# Mutating a minibinder against ribosomal protein bS6

The target was small ribosomal subunit protein bS6 from Hippea.

Target sequence: MRYYELLYIVRPTMGEDELKAFIEGVAERIKAEGGEILKNEVWQKRSLAYPIKKFKQGYYILVHYKSEADTPKRIEEFLRLKEDVLRFITTYMLKKDIKVYENKKEEDGKSE

Starting binder: QRRRERLALRIKRLIIRQMLERGGTGIIEIDPENFPDYSDDDVAEVARMGAIELYDPFTRDELRELLAEVRRELEEAAQ

The predicted pose of the binder on its target:
């Protein structure tokens, strides 16, 4: 098991309800591929460094999850097929964030 | 500043090398432990923006040319 950060960009023309459903759909796919979601949020709506598919802006979505090593590739293959996704990247999660999630999970289990 | 620009060049070099090794697609792996003079947040942010800018718009030949240019820039900065 390792901790990953996924950053992806979706077209800016998605309505608020459509965007929320899309973001949750990606999280559900991560779970279906054996991942555990730790964070799933709109990070920013930002201008792009250059136009992608004629869009000059996009919603940047930040996902933190943990999974086996095969999961990130499967998720990126899934994202590559989505017309609404402009770009994506997975990196290793920072150690400080990992410690936050490990401490939070432990505290939640004890406080009940 | 010059420290952040140097970090960006070092990370850009690493990203381009990974793109060439992986065929221009796949998961980019940046380990902040390889950049001990910088905070983990700075490394992650530079990696995010650099990778998203380089993803998918370049041919393999263009990536090789970019890599050669980044290497020259890093050598000149070290002199």
């Amino acid at each position: 098991m390792r901790y990953y950060e996924l950053l992806y960009i979706v077209r800016p023309t998605m309505g608020e309800d459509e965007l929320k459903a899309f973001i949750e759909g990606v999280a559900e796919r991560i779970k279906a591929e054996g991942g555990e979601i730790l964070k799933n949020e709109v990070w920013q709506k930002r201008s792009l460094a250059y136009p992608i598919k004629k869009f000059k802006q996009g919603y940047y979505i930040l996902v933190h999850y943990k999974s086996e090593a095969d999961t990130p590739k499967r998720i990126e293959e899934f994202l590559r097929l989505k017309e609404d996704v402009l770009r994506f990247i997975t990196t290793y999660m920072l150690k400080k964030d990992i410690k936050v999630y490990e401490n939070k999970k432990e505290e939640d289990g004890k406080s009940e | 500043q010059r420290r952040r620009e140097r970090l960006a060049l070092r990370i850009k070099r690493l990203i381009i090398r990974q793109m060439l090794e992986r065929g221009g697609t796949g998961i980019i792996e940046i380990d902040p432990e390889n950049f001990p003079d910088y905070s983990d947040d700075d490394v992650a942010e530079v990696a995010r923006m650099g990778a998203i800018e380089l993803y998918d718009p370049f041919t393999r030949d263009e990536l090789r040319e970019l890599l050669a240019e980044v290497r020259r820039e890093l050598e000149e900065a070290a002199q």

All structures and binding effects here were estimated by modelling, and none has been tested in an experiment.

## The second helix and the loop after it

The first design changed P to M at position 57, a binder loop residue with no steady target contact. Once this mutation was made, the predicted interaction was greatly strengthened, and this became the working design. M57 packed against target Y50 and R87. Nearby, binder Y55 traded target R87 for a hydrogen bond to E76, and binder D56 gained a salt bridge to R80. Removing proline probably freed the loop to settle against the target.

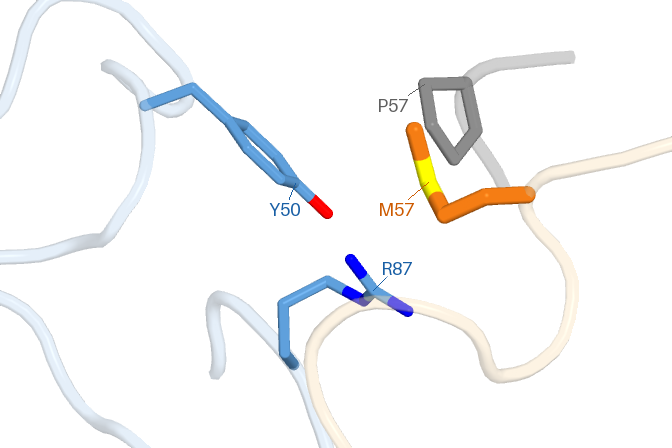
P to M at position 57 near target Y50 and R87, with the old side chain gray, the new one orange and target residues blue. These views use one predicted model apiece and draw its polar contacts as dashes; the description keeps to bonds found in a majority of the models.

Next came E to T at position 53, in the second helix, where glutamate touched target A49 and made a backbone hydrogen bond to Y50. According to the prediction, the binder held the target about as well as before, so the mutation was not kept. Threonine retained the hydrogen bond, which needs no particular side chain, and packed on Y50 instead.

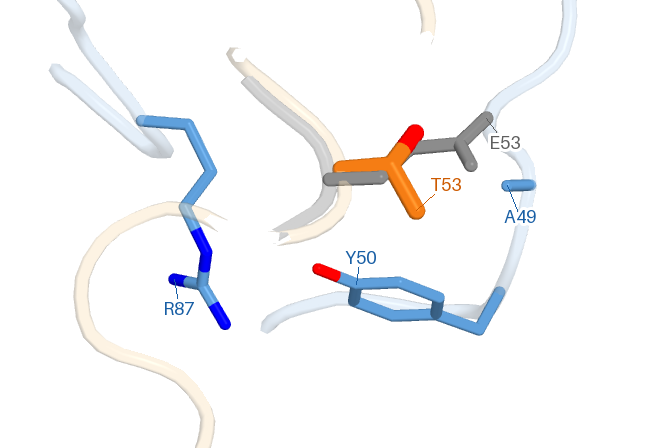
E to T at position 53, with target A49, Y50 and R87.

One design combined E to R at position 45, R to T at 48 and D to L at 56. Each original residue made a salt bridge, to target R46, E5 and R80 respectively. Our model estimated that binding was greatly diminished, and it found no reliable pose. Losing three charge pairs could explain that, though their shares could not be separated.

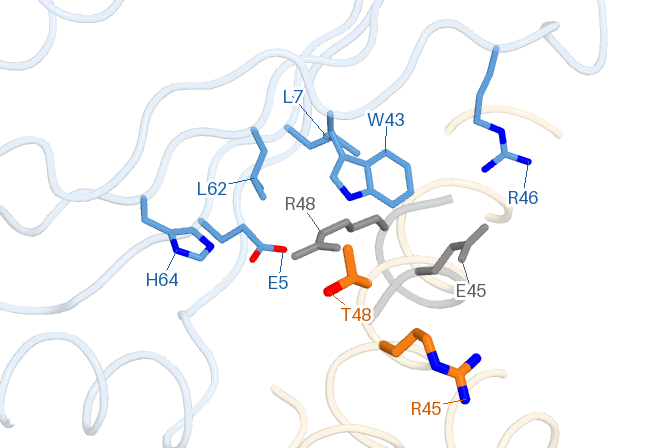
R to T at position 48 and E to R at 45, with target E5, W43 and R46.

E to S at position 53 again replaced the glutamate lying against target A49. The change left predicted affinity essentially unaltered, and E53 stayed. Serine kept only the backbone bond to Y50, suggesting that the glutamate side chain contributed little.

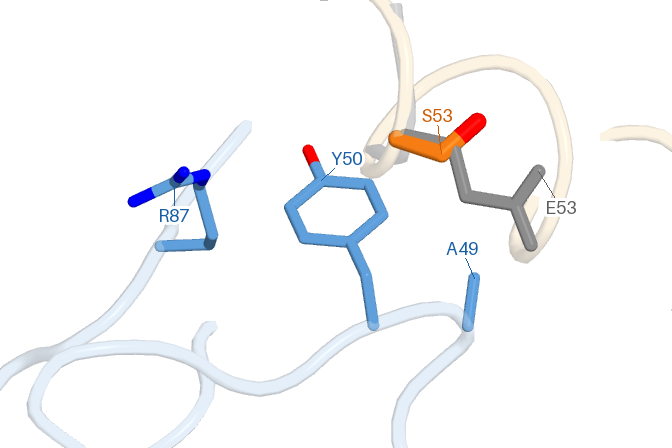
E to S at position 53, beside target A49 and Y50.

R to V at position 48 was tried alone. The arginine paired with target E5 and lay across L7, W43 and L62. Against the working design, the predicted outcome was a large loss, with no credible complex. Arginine offers a long nonpolar stem and a charged tip, and valine presumably replaced neither.

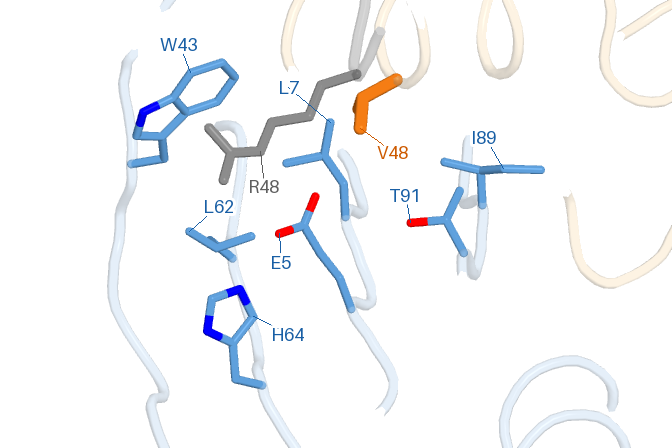
R to V at position 48, with target E5, L7, W43 and L62.

The next design made R to L at position 48, I to M at 52 and D to I at 56. Besides the bridges to target E5 and R80, this involved binder I52, which nestled among target L7, I9, R87, F88 and I89. Once these were made, the modelled interaction was severely undermined, and no dependable pose emerged. Losing R48 might have sufficed, so this said little about methionine at 52.

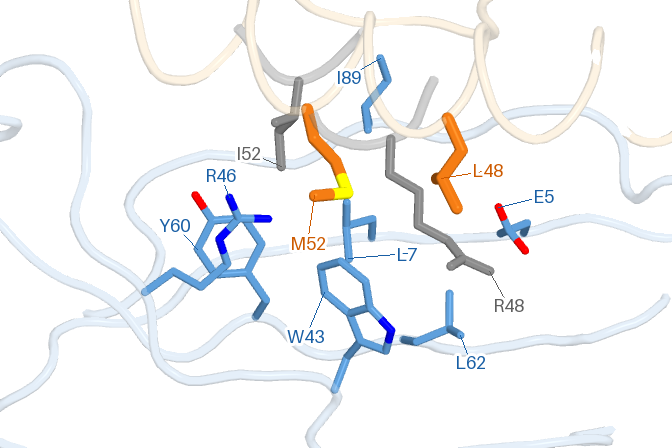
I to M at position 52 and R to L at 48, with target E5, L7 and I89.

## The loop along target Y92, and the helix by W43

I to V at position 28 altered a binder residue that made a backbone-to-backbone hydrogen bond with target Y92. According to the prediction, the binder became worse at holding the target. The bond survived, and the contacts did not explain the decline.

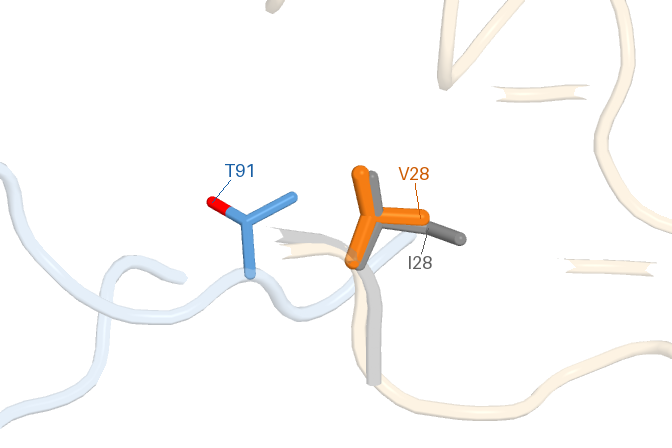
I to V at position 28, beside target T91.

Next door, I to V at position 27 shortened a side chain resting on target Y4, P72, T91 and Y92. Our model estimated that this diminished binding. Valine touched T90 but no longer reached P72, suggesting that isoleucine's extra carbon helped fill this site.

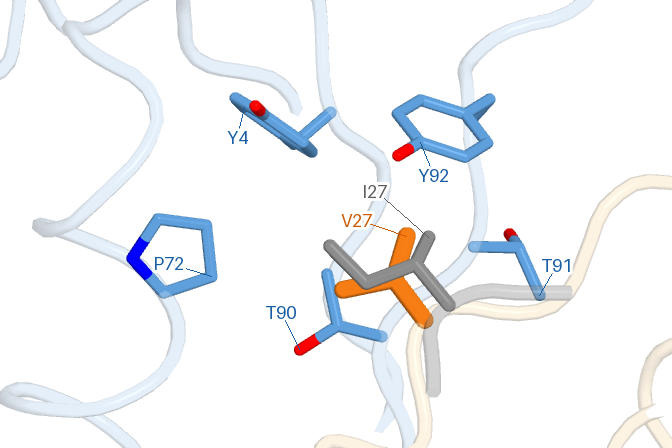
I to V at position 27, with target Y4, P72, T90, T91 and Y92.

In the second helix, one design made E to K at position 45, A to I at 51 and L to M at 54. E45 lay on target W43 and paired with R46, A51 grazed I89, and L54 had no steady contact. Predicted affinity decreased sharply, and the binder could not be placed with confidence. Lysine may have repelled R46, or isoleucine crowded I89.

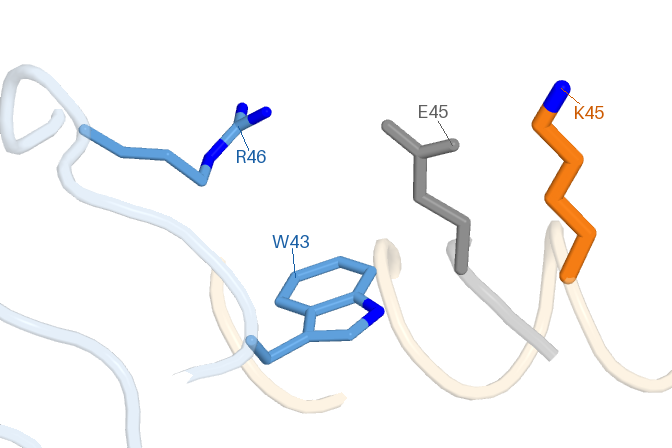
E to K at position 45, with target W43 and R46.

E to Q at position 33 neutralized a loop residue that had no steady target contact in the working design. The predicted outcome was a large loss. Q33 brushed target K95, while binder Y55 lost its hold on E76. The charge may have attracted K95 from a distance, but the local contacts hardly explained so large an effect.

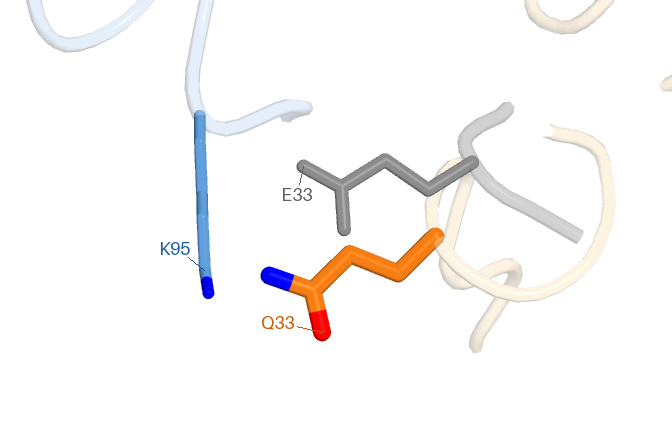
E to Q at position 33, near target K95.

I to T at position 27 put a polar group where isoleucine had packed between target Y4, P72 and Y92. Once it was made, the computed interaction was greatly weakened. Like valine, threonine reached T90 and missed P72, and binder E45 and Y55 also lost their bonds to target R46 and E76. A hydroxyl probably suited this largely nonpolar spot poorly.

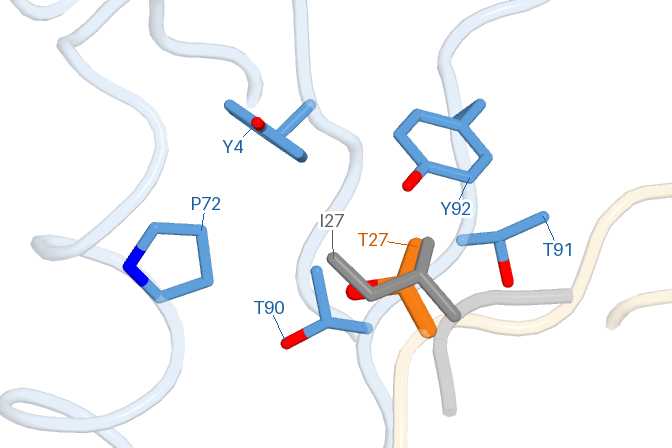
I to T at position 27, with target Y4, P72, T90 and Y92.

Another design made E to R at position 45, A to I at 51 and M to Q at 57. The old residues met target W43 and R46, I89 (lightly), and Y50 and R87, respectively. According to the prediction, the binder was far worse at holding the target and had no trustworthy pose. All three designs with a positive charge at 45 fared badly, consistent with repulsion from R46, though each carried other mutations.

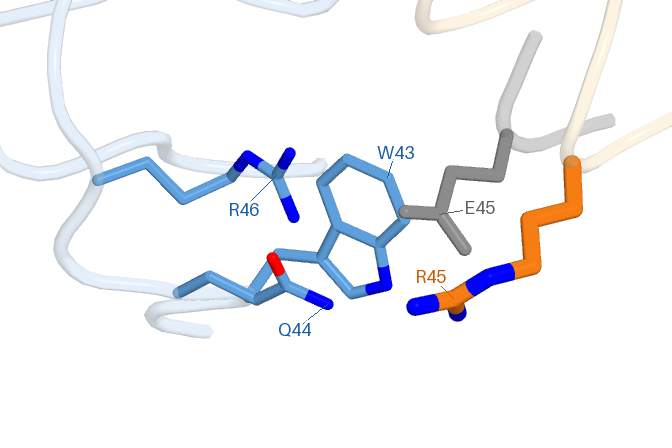
E to R at position 45, with target W43, Q44 and R46.

## The outer helices and the patch around target Y50

Four mutations came together: K to P at position 12, R to N at 22, T to S at 25 and D to E at 40. K12 and T25 had no steady contacts, R22 skimmed target Y92, and D40 leaned on K96. Our model estimated that binding fell steeply, with no convincing pose. Proline inside the first helix was the likeliest culprit, since it disrupts helical hydrogen bonding.

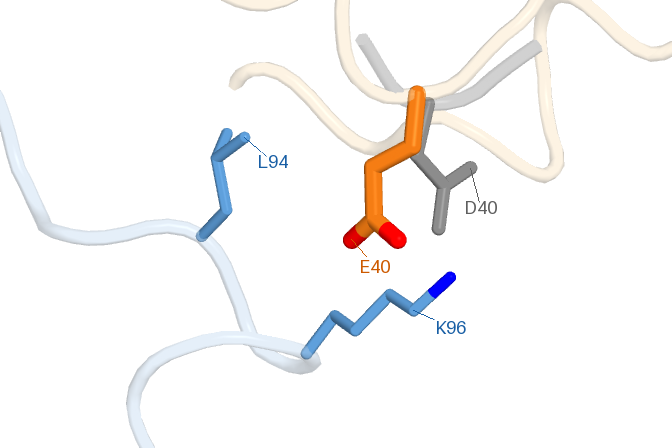
D to E at position 40, laid onto the earlier pose by target L94 and K96.

R to N at position 22 and T to S at 25 were then paired with E to F at 53, replacing the glutamate against target A49. These changes increased predicted affinity, and all three entered the working design. N22 and S25 made no steady contacts. F53 kept the backbone bond and packed on target I9, L48, A49, Y50, I52 and Y60, while binder M57 let go of Y50. The ring plausibly filled a hydrophobic pocket that glutamate, threonine and serine had left mostly empty, although it was never tested alone.

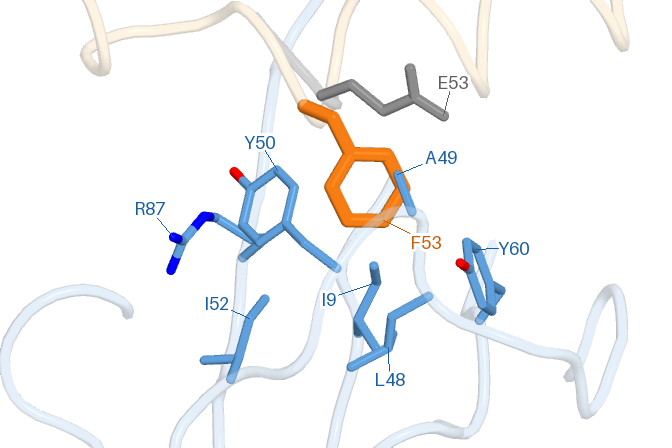
E to F at position 53, among target I9, L48, A49, Y50, I52 and Y60.

The following design made D to E at position 31, R to W at 48, M to D at 49 and F to Q at 53. D31 and R48 bridged to target K95 and E5, M49 lay on R46 and Y60, and F53 occupied its pocket. The predicted outcome was a heavy loss, without a reliable pose. Removing R48 while making two hydrophobic contacts polar offered several possible causes.

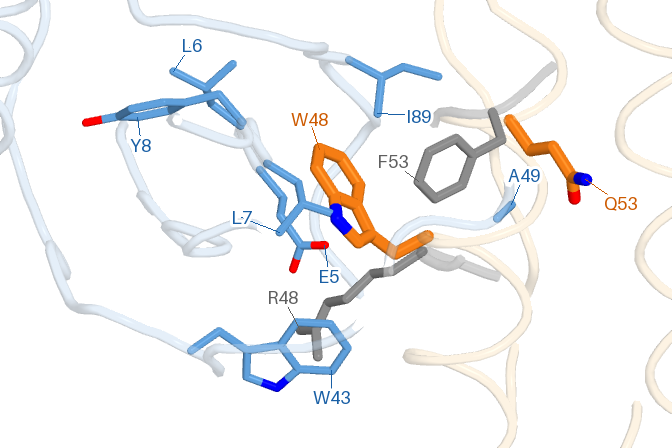
R to W at position 48 and F to Q at 53, laid onto the earlier pose by target E5, L7, W43 and A49.

## The edges by target E76, R80 and K96

Next were L to D at position 14, D to E at 40, D to E at 56 and R to E at 71. L14 and R71 had no steady target contacts, D40 touched K96, and D56 paired with R80. Once these were made, the predicted interaction was strengthened, and all four were carried forward. E40 and E56 kept their partners, although E56 also sat near the like-charged target E76, and D14 and E71 made no steady contacts. Added negative charge may have complemented the target's basic residues, but the contacts gave no clear explanation.

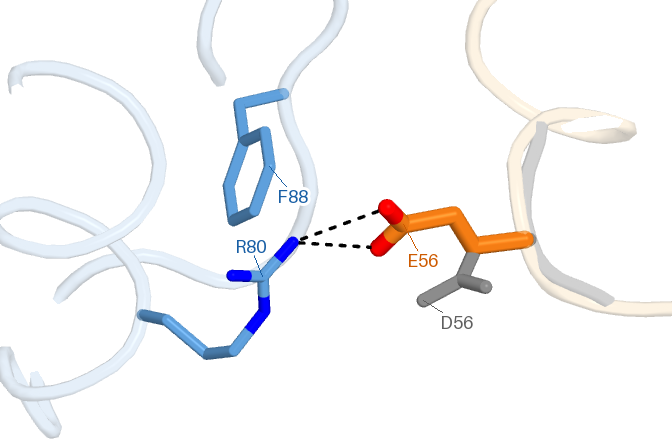
D to E at position 56, with target R80 and F88.

One design combined I to M at position 27, E to A at 29, Y to F at 55 and M to V at 57. I27 touched target P72 and its neighbours, E29 lay on Y92, Y55 hydrogen-bonded to E76, and M57 rested on R87. According to the prediction, the binder held the target far less well. It took a different pose, with M27 off P72, F55 against I9 and R87 instead of E76, and V57 only brushing A49 and Y50. Losing the tyrosine hydroxyl may have contributed.

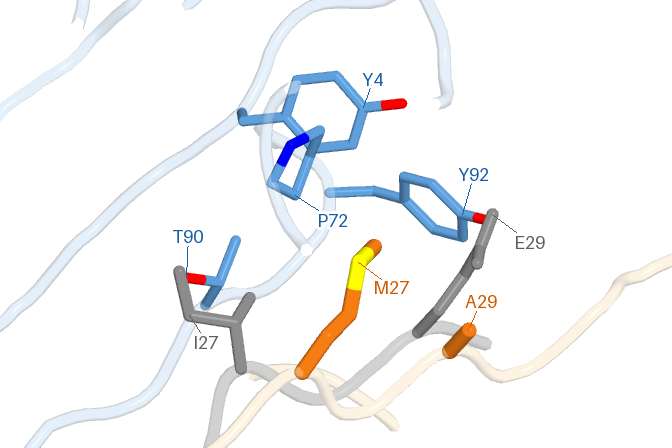
I to M at position 27 and E to A at 29, with the old binder laid onto the new pose by target Y4, P72, T90 and Y92.

Y to L at position 55 then tested that tyrosine alone, which packed on target F88 and I89 besides bonding to E76. Our model estimated that binding was greatly diminished, and no confident placement remained. Leucine lacks both the ring and the hydroxyl, so hydrophobicity alone was apparently insufficient.

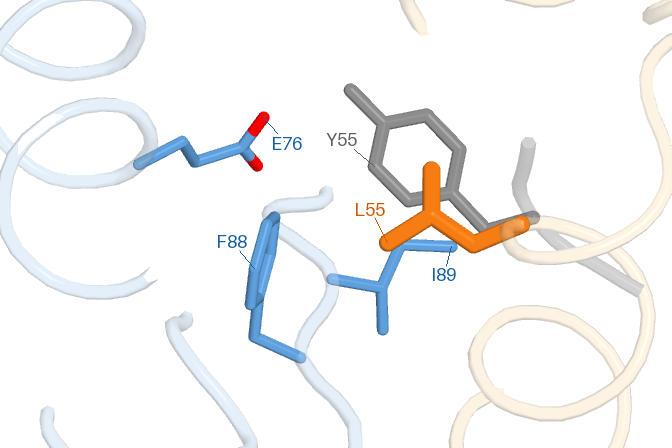
Y to L at position 55, laid onto the earlier pose by target E76, F88 and I89.

Another design made I to V at position 27, P to S at 32, F to H at 53 and E to M at 56. The originals touched target P72, L94, the Y50 pocket and R80, respectively. Predicted affinity dropped sharply, with no dependable pose. Valine at 27 had already been unfavourable alone, and the others probably gave up further packing and a salt bridge.

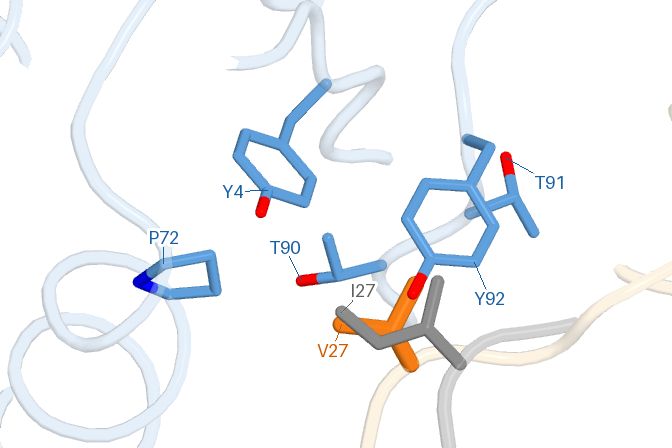
I to V at position 27, with target Y4, P72, T91 and Y92.

## What bS6 wants from a binder

The best design carried D14, N22, S25, E40, F53, E56, M57 and E71. It had a confidently modelled interface and was predicted to bind far better than the start.

Final binder: QRRRERLALRIKRDIIRQMLENGGSGIIEIDPENFPDYSEDDVAEVARMGAIFLYEMFTRDELRELLAEVERELEEAAQ

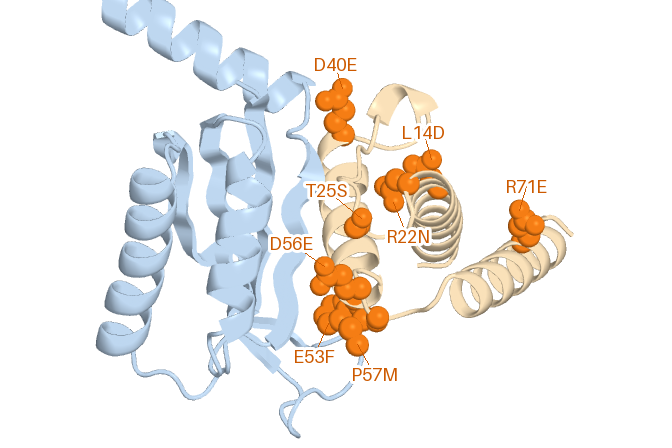
The final complex, with the target pale blue, the binder pale orange and the mutated side chains as orange spheres.

The predictions favored a hydrophobic centre edged by matched charges. Single mutations supported isoleucine at binder position 27 against target P72 and Y92, arginine at 48 reaching across L7 to E5, tyrosine at 55 bonding to E76, and methionine over proline at 57. They also favored keeping I28 and E33, for less clear reasons. Combined mutations and contacts pointed to hydrophobic I52 and F53 around target I9, and to acidic residues at 41, 45 and 56 facing target K96, R46 and R80.

The predictions argued against smaller or polar residues at 27, replacing R48 or Y55 and, less directly, a positive charge at 45 or proline within the first helix.